Editing a minibinder against a Bacillus cereus group PRD domain-containing protein

The target is a PRD domain-containing protein from the Bacillus cereus group.

Target sequence: MIQEKLVVLRDSNTIDESVYGYAQATISLLKNNNIIKEDDEADGFITHLAMATERQRKGEAVDPMDSLVAEQIELDPNAKQAKQQWAEIAELSPISFHENELNFLYLHIITLLSNR

Starting binder sequence: MEEEEEEVLTEEEVEEVRKRMIERAKRQALKQYKYYIKNYQENKISKETAALVLEILEEEMDQFIKSMIKFIIKKLQ

Co-folded model of the target and the binder:
Amino acid sequence: MIQEKLVVLRDSNTIDESVYGYAQATISLLKNNNIIKEDDEADGFITHLAMATERQRKGEAVDPMDSLVAEQIELDPNAKQAKQQWAEIAELSPISFHENELNFLYLHIITLLSNR
Amino acid sequence: MEEEEEEVLTEEEVEEVRKRMIERAKRQALKQYKYYIKNYQENKISKETAALVLEILEEEMDQFIKSMIKFIIKKLQ
Repeated sequence: MIQEKLVVLRDSNTIDESVYGYAQATISLLKNNNIIKEDDEADGFITHLAMATERQRKGEAVDPMDSLVAEQIELDPNAKQAKQQWAEIAELSPISFHENELNFLYLHIITLLSNR
Repeated sequence: MEEEEEEVLTEEEVEEVRKRMIERAKRQALKQYKYYIKNYQENKISKETAALVLEILEEEMDQFIKSMIKFIIKKLQ
């Protein structure tokens, strides 16, 4: 499922080889950290990550997350762990993410952590 | 005093967040449609490939909107 999606996204030039490799490395990292057991558990997060990375490479701005949602993310019990996981994921990235992307990424990771 | 500022959300706040999230999703969906339709029209991707990519992106957006709504509803007081 996620592996087929990544191939379609790459073959359609929606993402390039560097973003494809980043998505694959992130899947491996999540498995190595026991955040997921199988690739498809991170389907939504990895799809979002690949698209967000490509947006940054194209210089496309994203609207910030709603401030009330962002505040609730900050207060979530898994927020600290999600930010720690994101720091490792961000180190793999070919680009630096605009601050407006971060809360969406944190929410995805919070969701992965809550599903364990 | 009738209202104190707290870290919980009212029903009105939840509904307004939901409306803003849906409007944001509509803008993103339109941008994606325009981009991939243009790529198809310029022969950069096949019709079948454009349909697959748009389906992938629409599914991701739908799943994420549902997750955000579920997350925010948990904050209702």

Every structure and outcome here reflects a computed picture of the interface, and none has been measured in a laboratory.

The first candidate puts glutamate in place of Tyr35, in the binder's first helix, and leucine in place of Phe71, in its second. Tyr35 hydrogen-bonds to target Lys58, while Phe71 lies against target Gln72, Ile73, Asp76 and Leu107. Computed binding goes down sharply, and the starting design stays. No reliable bound arrangement emerges, so the loss of either aromatic side chain could be responsible.

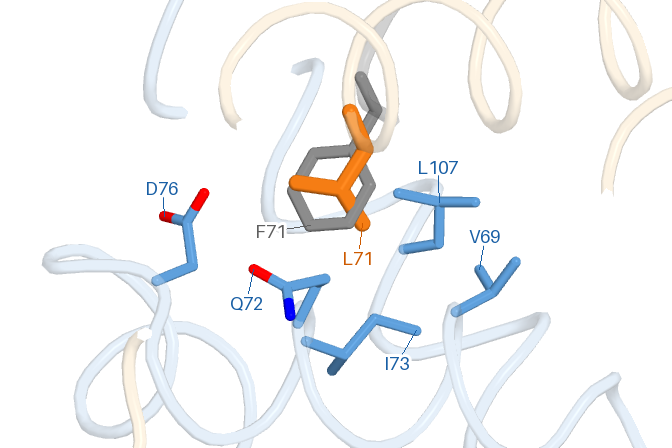
Leucine (orange) in place of binder Phe71 (gray), with target Val69, Gln72, Ile73, Asp76 and Leu107 in blue. These views use one predicted model apiece and draw its polar contacts as dashes; a bond that most other predictions lack is treated as absent in the text.

The next candidate has leucine in place of Arg20, a first-helix residue salt-bridged to target Asp66, and threonine in place of Ile56, which touches target Lys5 and Val8 from the second helix. Predicted affinity is far lower, and both edits are dropped. The binder again cannot be placed with confidence. Losing a charge pair, a nonpolar contact or both may be the cause.

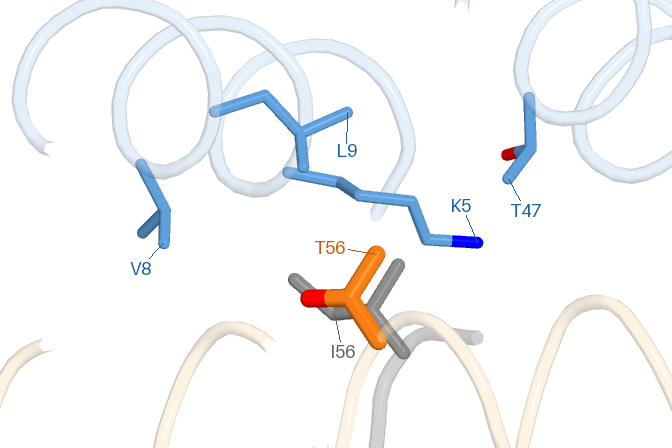
Threonine in place of binder Ile56, with target Lys5, Val8, Leu9 and Thr47.

Leucine now goes in place of both Tyr35, the partner of target Lys58, and Phe71, beside target Ile73 and Leu107. Computed binding falls far below that of the starting design, which is retained. There is no trustworthy complex to inspect, but a nonpolar residue at position 35 evidently does not rescue a binder carrying Leu71.

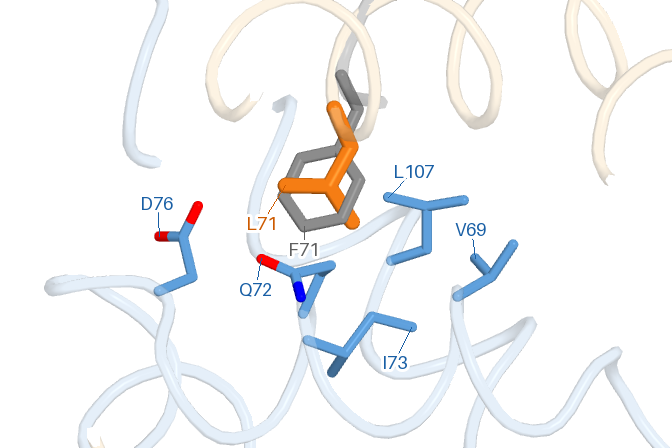
Leucine in place of binder Phe71, near target Gln72, Ile73, Asp76 and Leu107.

Another candidate pairs methionine in place of Phe71 with tryptophan in place of Glu7, a loop residue touching target Leu75 near the like charge of target Glu71. Predicted affinity is much lower, and neither edit is kept. The binder's position is again uncertain. Every replacement of Phe71 has accompanied a large loss, which suggests that its ring matters, although none was made alone.

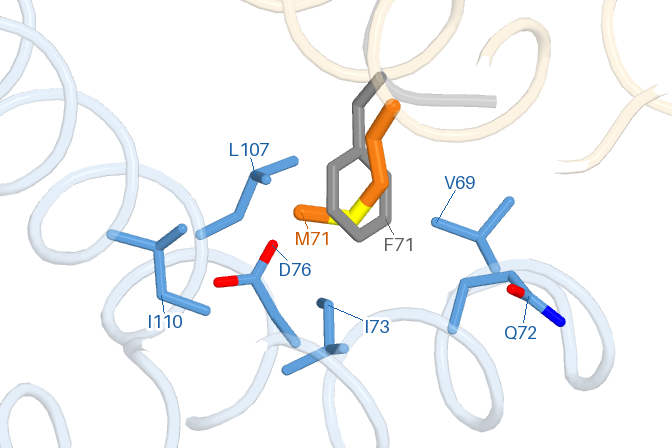
Methionine in place of binder Phe71, with target Val69, Ile73, Leu107 and Ile110.

A single edit follows: isoleucine in place of Met21, a first-helix residue with no steady target contact. Computed binding goes up, making this the best design so far. Ile21 rests against target Val69, and binder Arg24 shifts from target Asp63 and Phe104 toward Asp66. The stiffer, branched side chain probably offers the valine a better-defined nonpolar surface than flexible methionine does.

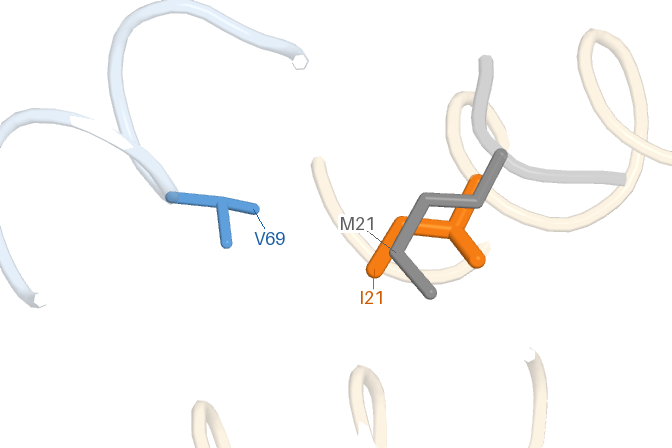
Isoleucine in place of binder Met21, beside target Val69.

On that background, the second helix receives aspartate in place of Glu60 and arginine in place of Lys75. Glu60 touches target Thr47 and His48 and hydrogen-bonds to the histidine; Lys75 touches target Gln72 and forms a salt bridge with Asp76. Predicted affinity is lower, and the pair is discarded. Asp60 keeps the hydrogen bond but loses Thr47, while Arg75 lacks the salt bridge. Either loss could contribute.

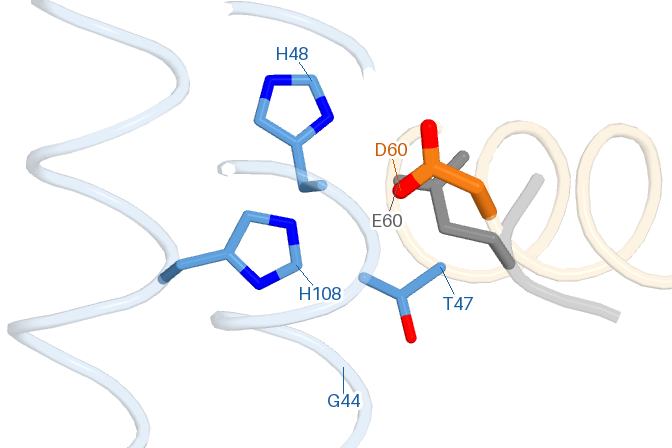
Aspartate in place of binder Glu60, with target Gly44, Thr47, His48 and His108.

Arginine in place of Lys75 is then tried alone, at the same site beside target Gln72 and Asp76. Computed binding is essentially unchanged, so lysine stays. Here arginine preserves the salt bridge and adds a hydrogen bond to Gln72, suggesting that either long, positive side chain can serve.

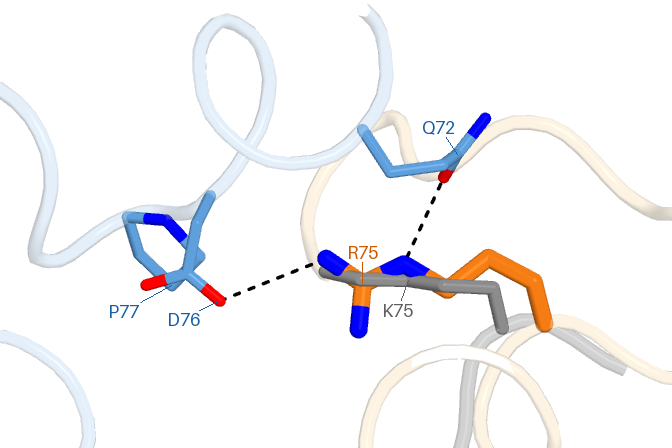
Arginine in place of binder Lys75, with target Gln72, Asp76 and Pro77.

The other half of the pair, aspartate in place of Glu60, shortens the side chain facing target Thr47 and His48. Computed binding goes down, and glutamate is retained. This time Asp60 touches Thr47 but loses His48. Across both aspartate candidates, the shorter acid seems unable to reach the two target residues at once, despite having the same charge.

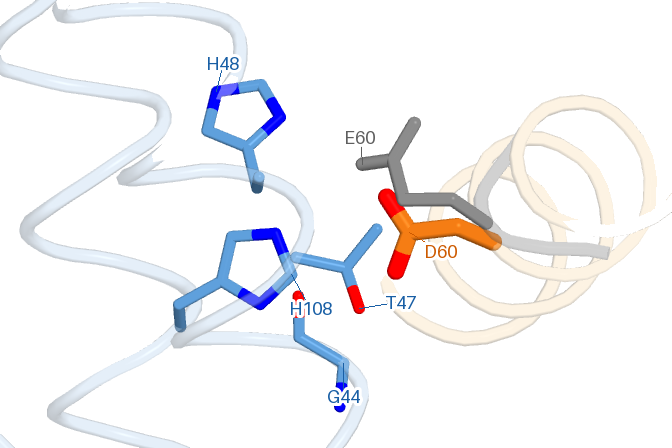
Aspartate in place of binder Glu60, near target Thr47 and His48.

Next comes leucine in place of Phe64, whose ring extends from the second helix to target Phe104, Leu107 and His108. Predicted affinity is about the same, and the edit is not adopted. Leu64 loses Leu107 but still meets Phe104 and His108, so a smaller hydrophobic group appears sufficient.

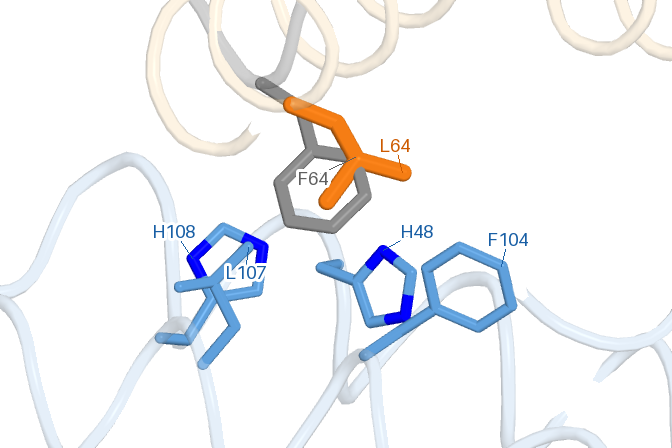
Leucine in place of binder Phe64, with target His48, Phe104, Leu107 and His108.

In the first helix, methionine goes in place of Arg20 and tryptophan in place of Arg24. Arg20 pairs with target Asp66, while Arg24 touches that aspartate and hydrogen-bonds to the backbone of target Pro64. Computed binding holds level, and both arginines remain. Met20 lies against Asp66, and Trp24 covers target Val62, Asp63 and Phe104, hydrogen-bonding to the Asp63 backbone. The broader contact may offset the lost salt bridge.

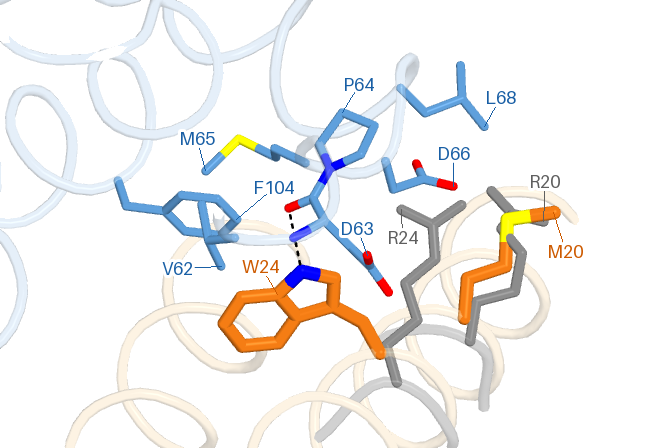
Tryptophan in place of binder Arg24 and methionine in place of Arg20, with target Val62, Asp63, Asp66 and Phe104.

The following candidate has valine in place of Ile45, a loop residue grazing target Ser12, and isoleucine in place of Ser67, which has no steady target partner on the second helix. Predicted affinity is higher, and both edits join the best design so far. Val45 still only grazes Ser12, whereas Ile67 reaches target Leu107 and Thr111. That added nonpolar contact is a plausible explanation, though the effects of the two edits are not separated.

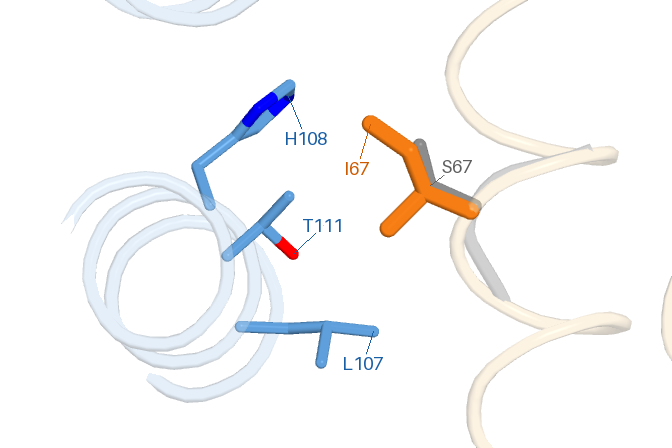
Isoleucine in place of binder Ser67, with target Leu107, His108 and Thr111.

Histidine in place of Glu6 alters a loop position near the binder's amino terminus that makes no consistent target contact. Computed binding scarcely moves, and Glu6 stays. The histidine finds no partner either, which probably explains the indifference.

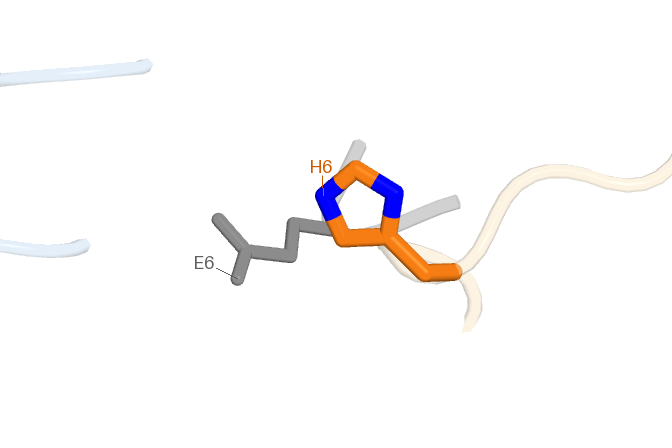
Histidine in place of binder Glu6, with the old binder laid onto the new pose and no target residue close enough to draw.

Alanine in place of Lys31, in the first helix, comes with isoleucine back in place of Val45. The old residues only brush target Ala61 and Ser12, respectively. Computed binding goes down steeply, and both edits are rejected. Ala31 has no steady contact and Ile45 remains marginal. Elsewhere, binder Tyr36, Val53 and Phe64 lose target Met51, Thr14 and Leu107, respectively. The binder may sit differently, but contacts at the edited sites do not explain so large a drop.

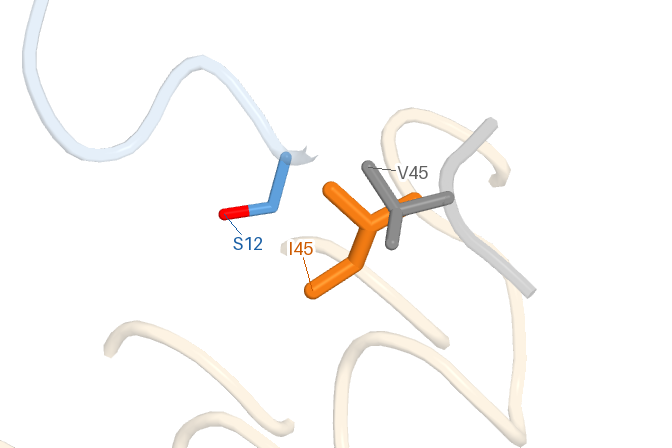
Isoleucine in place of binder Val45, beside target Ser12.

Another candidate has histidine in place of Arg24, which engages target Pro64 and Asp66, and asparagine in place of Leu52, a second-helix residue just reaching target Val8. Predicted affinity is similar, so neither is carried forward. His24 meets target Asp63 and Phe104 and hydrogen-bonds to the Asp63 backbone, while Asn52 stays peripheral. This target loop seems to accept several side chains able to donate a hydrogen bond.

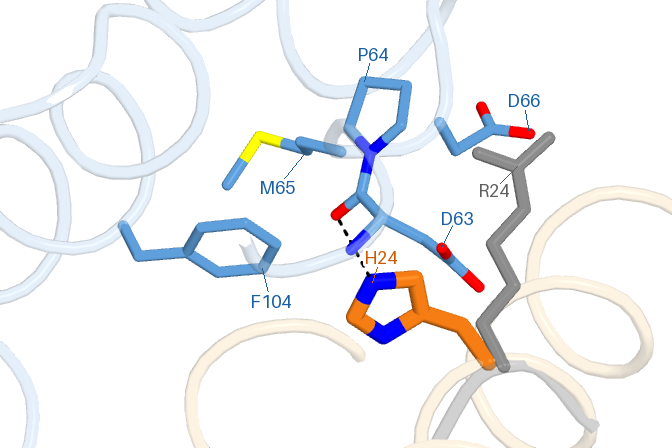
Histidine in place of binder Arg24, with target Asp63, Pro64, Asp66 and Phe104.

Isoleucine in place of Glu60 and tryptophan in place of Phe64 change neighboring helical turns, the first facing target Thr47 and His48, the second Phe104, Leu107 and His108. The result is lower predicted affinity, and the pair is set aside. Ile60 touches only Thr47; Trp64 takes over the hydrogen bond to His48 but loses Leu107. The decline fits a preference for glutamate at position 60, although the bulkier ring may share the blame.

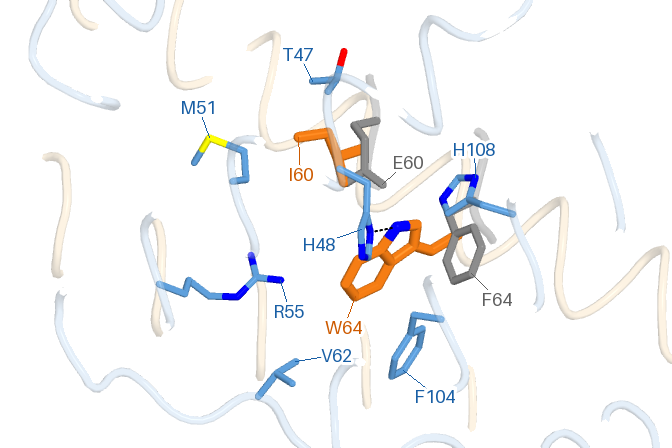
Tryptophan in place of binder Phe64 and isoleucine in place of Glu60, with target Thr47, His48, Phe104 and His108.

Tryptophan in place of Met68 enlarges a second-helix residue that lies against target Leu107. Predicted affinity is far lower, so methionine stays. Trp68 touches target Phe104 as well as Leu107, but binder Ile21 loses target Val69 and binder Arg24 loses target Asp66. The rigid ring may wedge the first helix away from the target, costing more than its own contacts add.

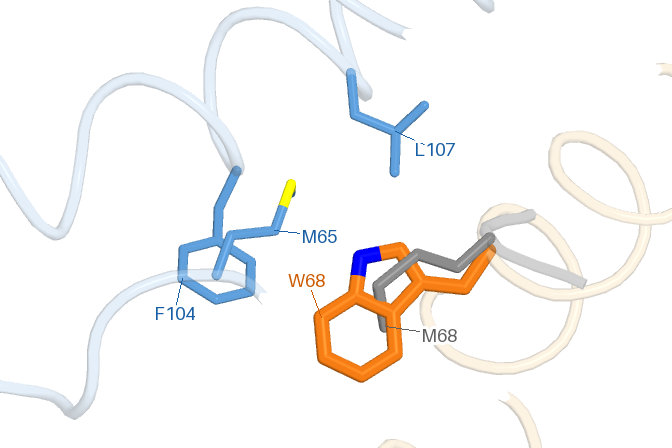
Tryptophan in place of binder Met68, with target Met65, Phe104 and Leu107.

Proline then goes in place of Ile21, the first-helix partner of target Val69. Computed binding goes down, and isoleucine is kept. Pro21 only skims target Asp66, Leu68 and Val69, and binder Arg24 loses its hydrogen bond to target Pro64. Proline lacks the backbone amide hydrogen that a helix uses, so local distortion may compound the lost packing.

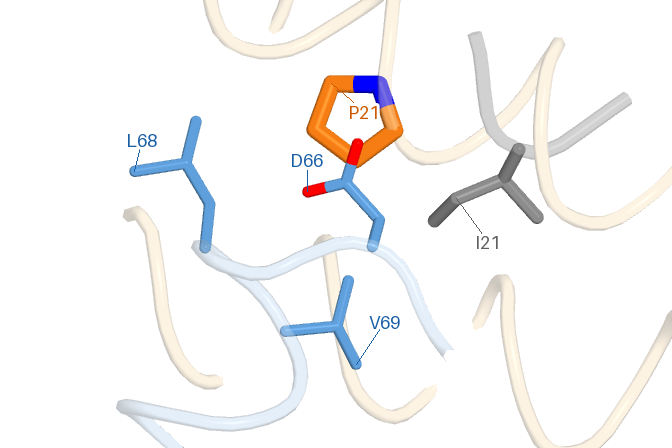
Proline in place of binder Ile21, with the old binder laid onto the new pose beside target Asp66, Leu68 and Val69.

Arginine in place of Gln28, which touches target Val62 from the first helix, is combined with leucine in place of Phe64, beside target Phe104, Leu107 and His108. Predicted affinity changes little, and neither edit is retained. Arg28 sits near the like charge of target Arg55, and Leu64 keeps only Phe104. Rearrangement may compensate: binder Lys31 replaces Arg27 in a salt bridge to target Asp63, and binder Ile67 gains target His108.

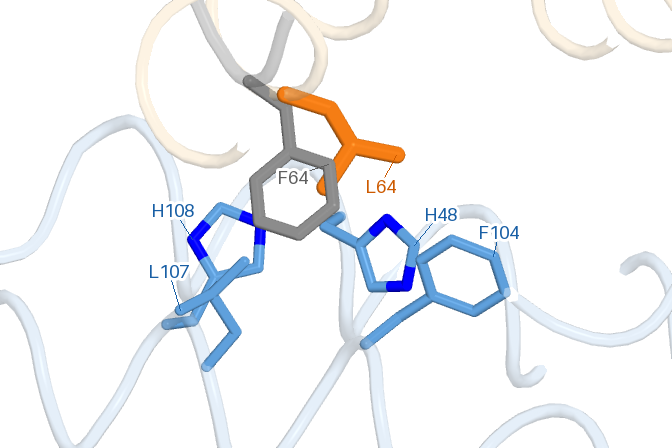
Leucine in place of binder Phe64, near target His48, Phe104, Leu107 and His108.

The next candidate has alanine in place of Val17, which touches target Leu68 from the first helix, and valine in place of Ile65, a second-helix residue without steady target contact. Computed binding goes up, and both edits are kept. Ala17 only brushes target Asp66 and Leu68, and Val65 has no steady partner, but binder Leu9 and Arg20 now lie against target Gln72 and Asp66, respectively. Smaller side chains may let their neighbors settle closer, though neither edit can be credited alone.

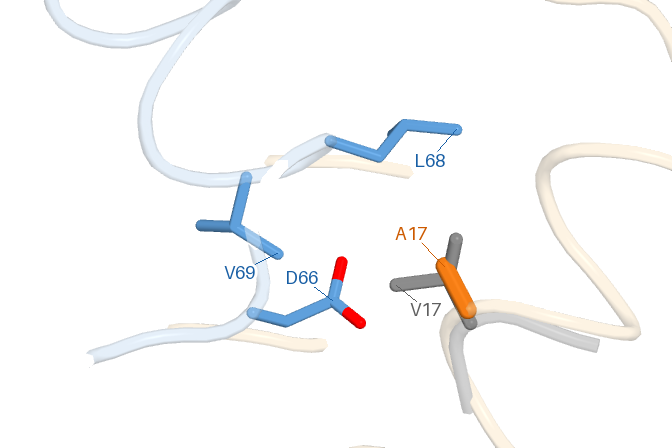
Alanine in place of binder Val17, with target Asp66, Leu68 and Val69.

This candidate is the best overall, with far higher predicted affinity than the starting design. It differs from the start by Ala17, Ile21, Val45, Val65 and Ile67.

Final binder sequence: MEEEEEEVLTEEEVEEARKRIIERAKRQALKQYKYYIKNYQENKVSKETAALVLEILEEEMDQFVKIMIKFIIKKLQ

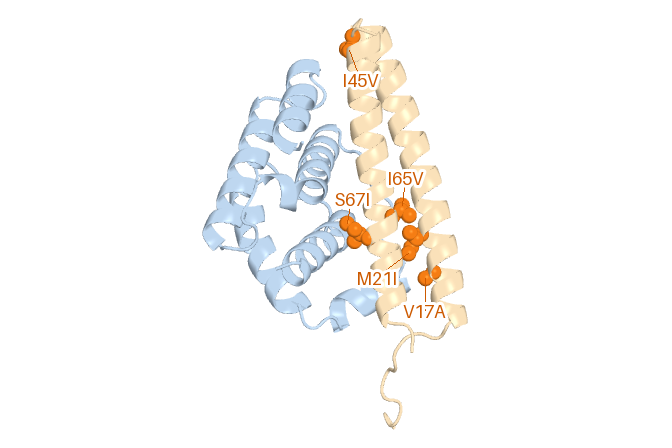
The final complex, with the target pale blue, the binder pale orange and side chains that differ from the start as orange spheres.

The predictions favor a binder that covers the target's nonpolar surface around Val69, Ile73, Phe104 and Leu107 with hydrophobic side chains of fitting size. On the binder, that means isoleucine at 21, phenylalanine or leucine at 64, methionine at 68 and probably phenylalanine at 71. Ile67 with Val45, and Ala17 with Val65, are favored as pairs.

Among polar contacts, the predictions favor the reach of binder Glu60 toward target Thr47 and His48, and accept lysine or arginine at 75 opposite target Asp76. Binder position 24 tolerates several hydrogen-bond donors facing the target's loop backbone. The final interface also retains binder Arg20 at target Asp66, Tyr35 at target Lys58, and Ile56 at target Lys5, Val8 and Leu9, although their individual contributions are untested.

The edits to avoid are aspartate at 60, tryptophan at 68 and proline at 21, each of which lowers predicted affinity alone. Large computed losses also warn against replacing Phe71, combining Leu20 with Thr56, or combining Ala31 with Ile45, though that evidence comes only from paired edits.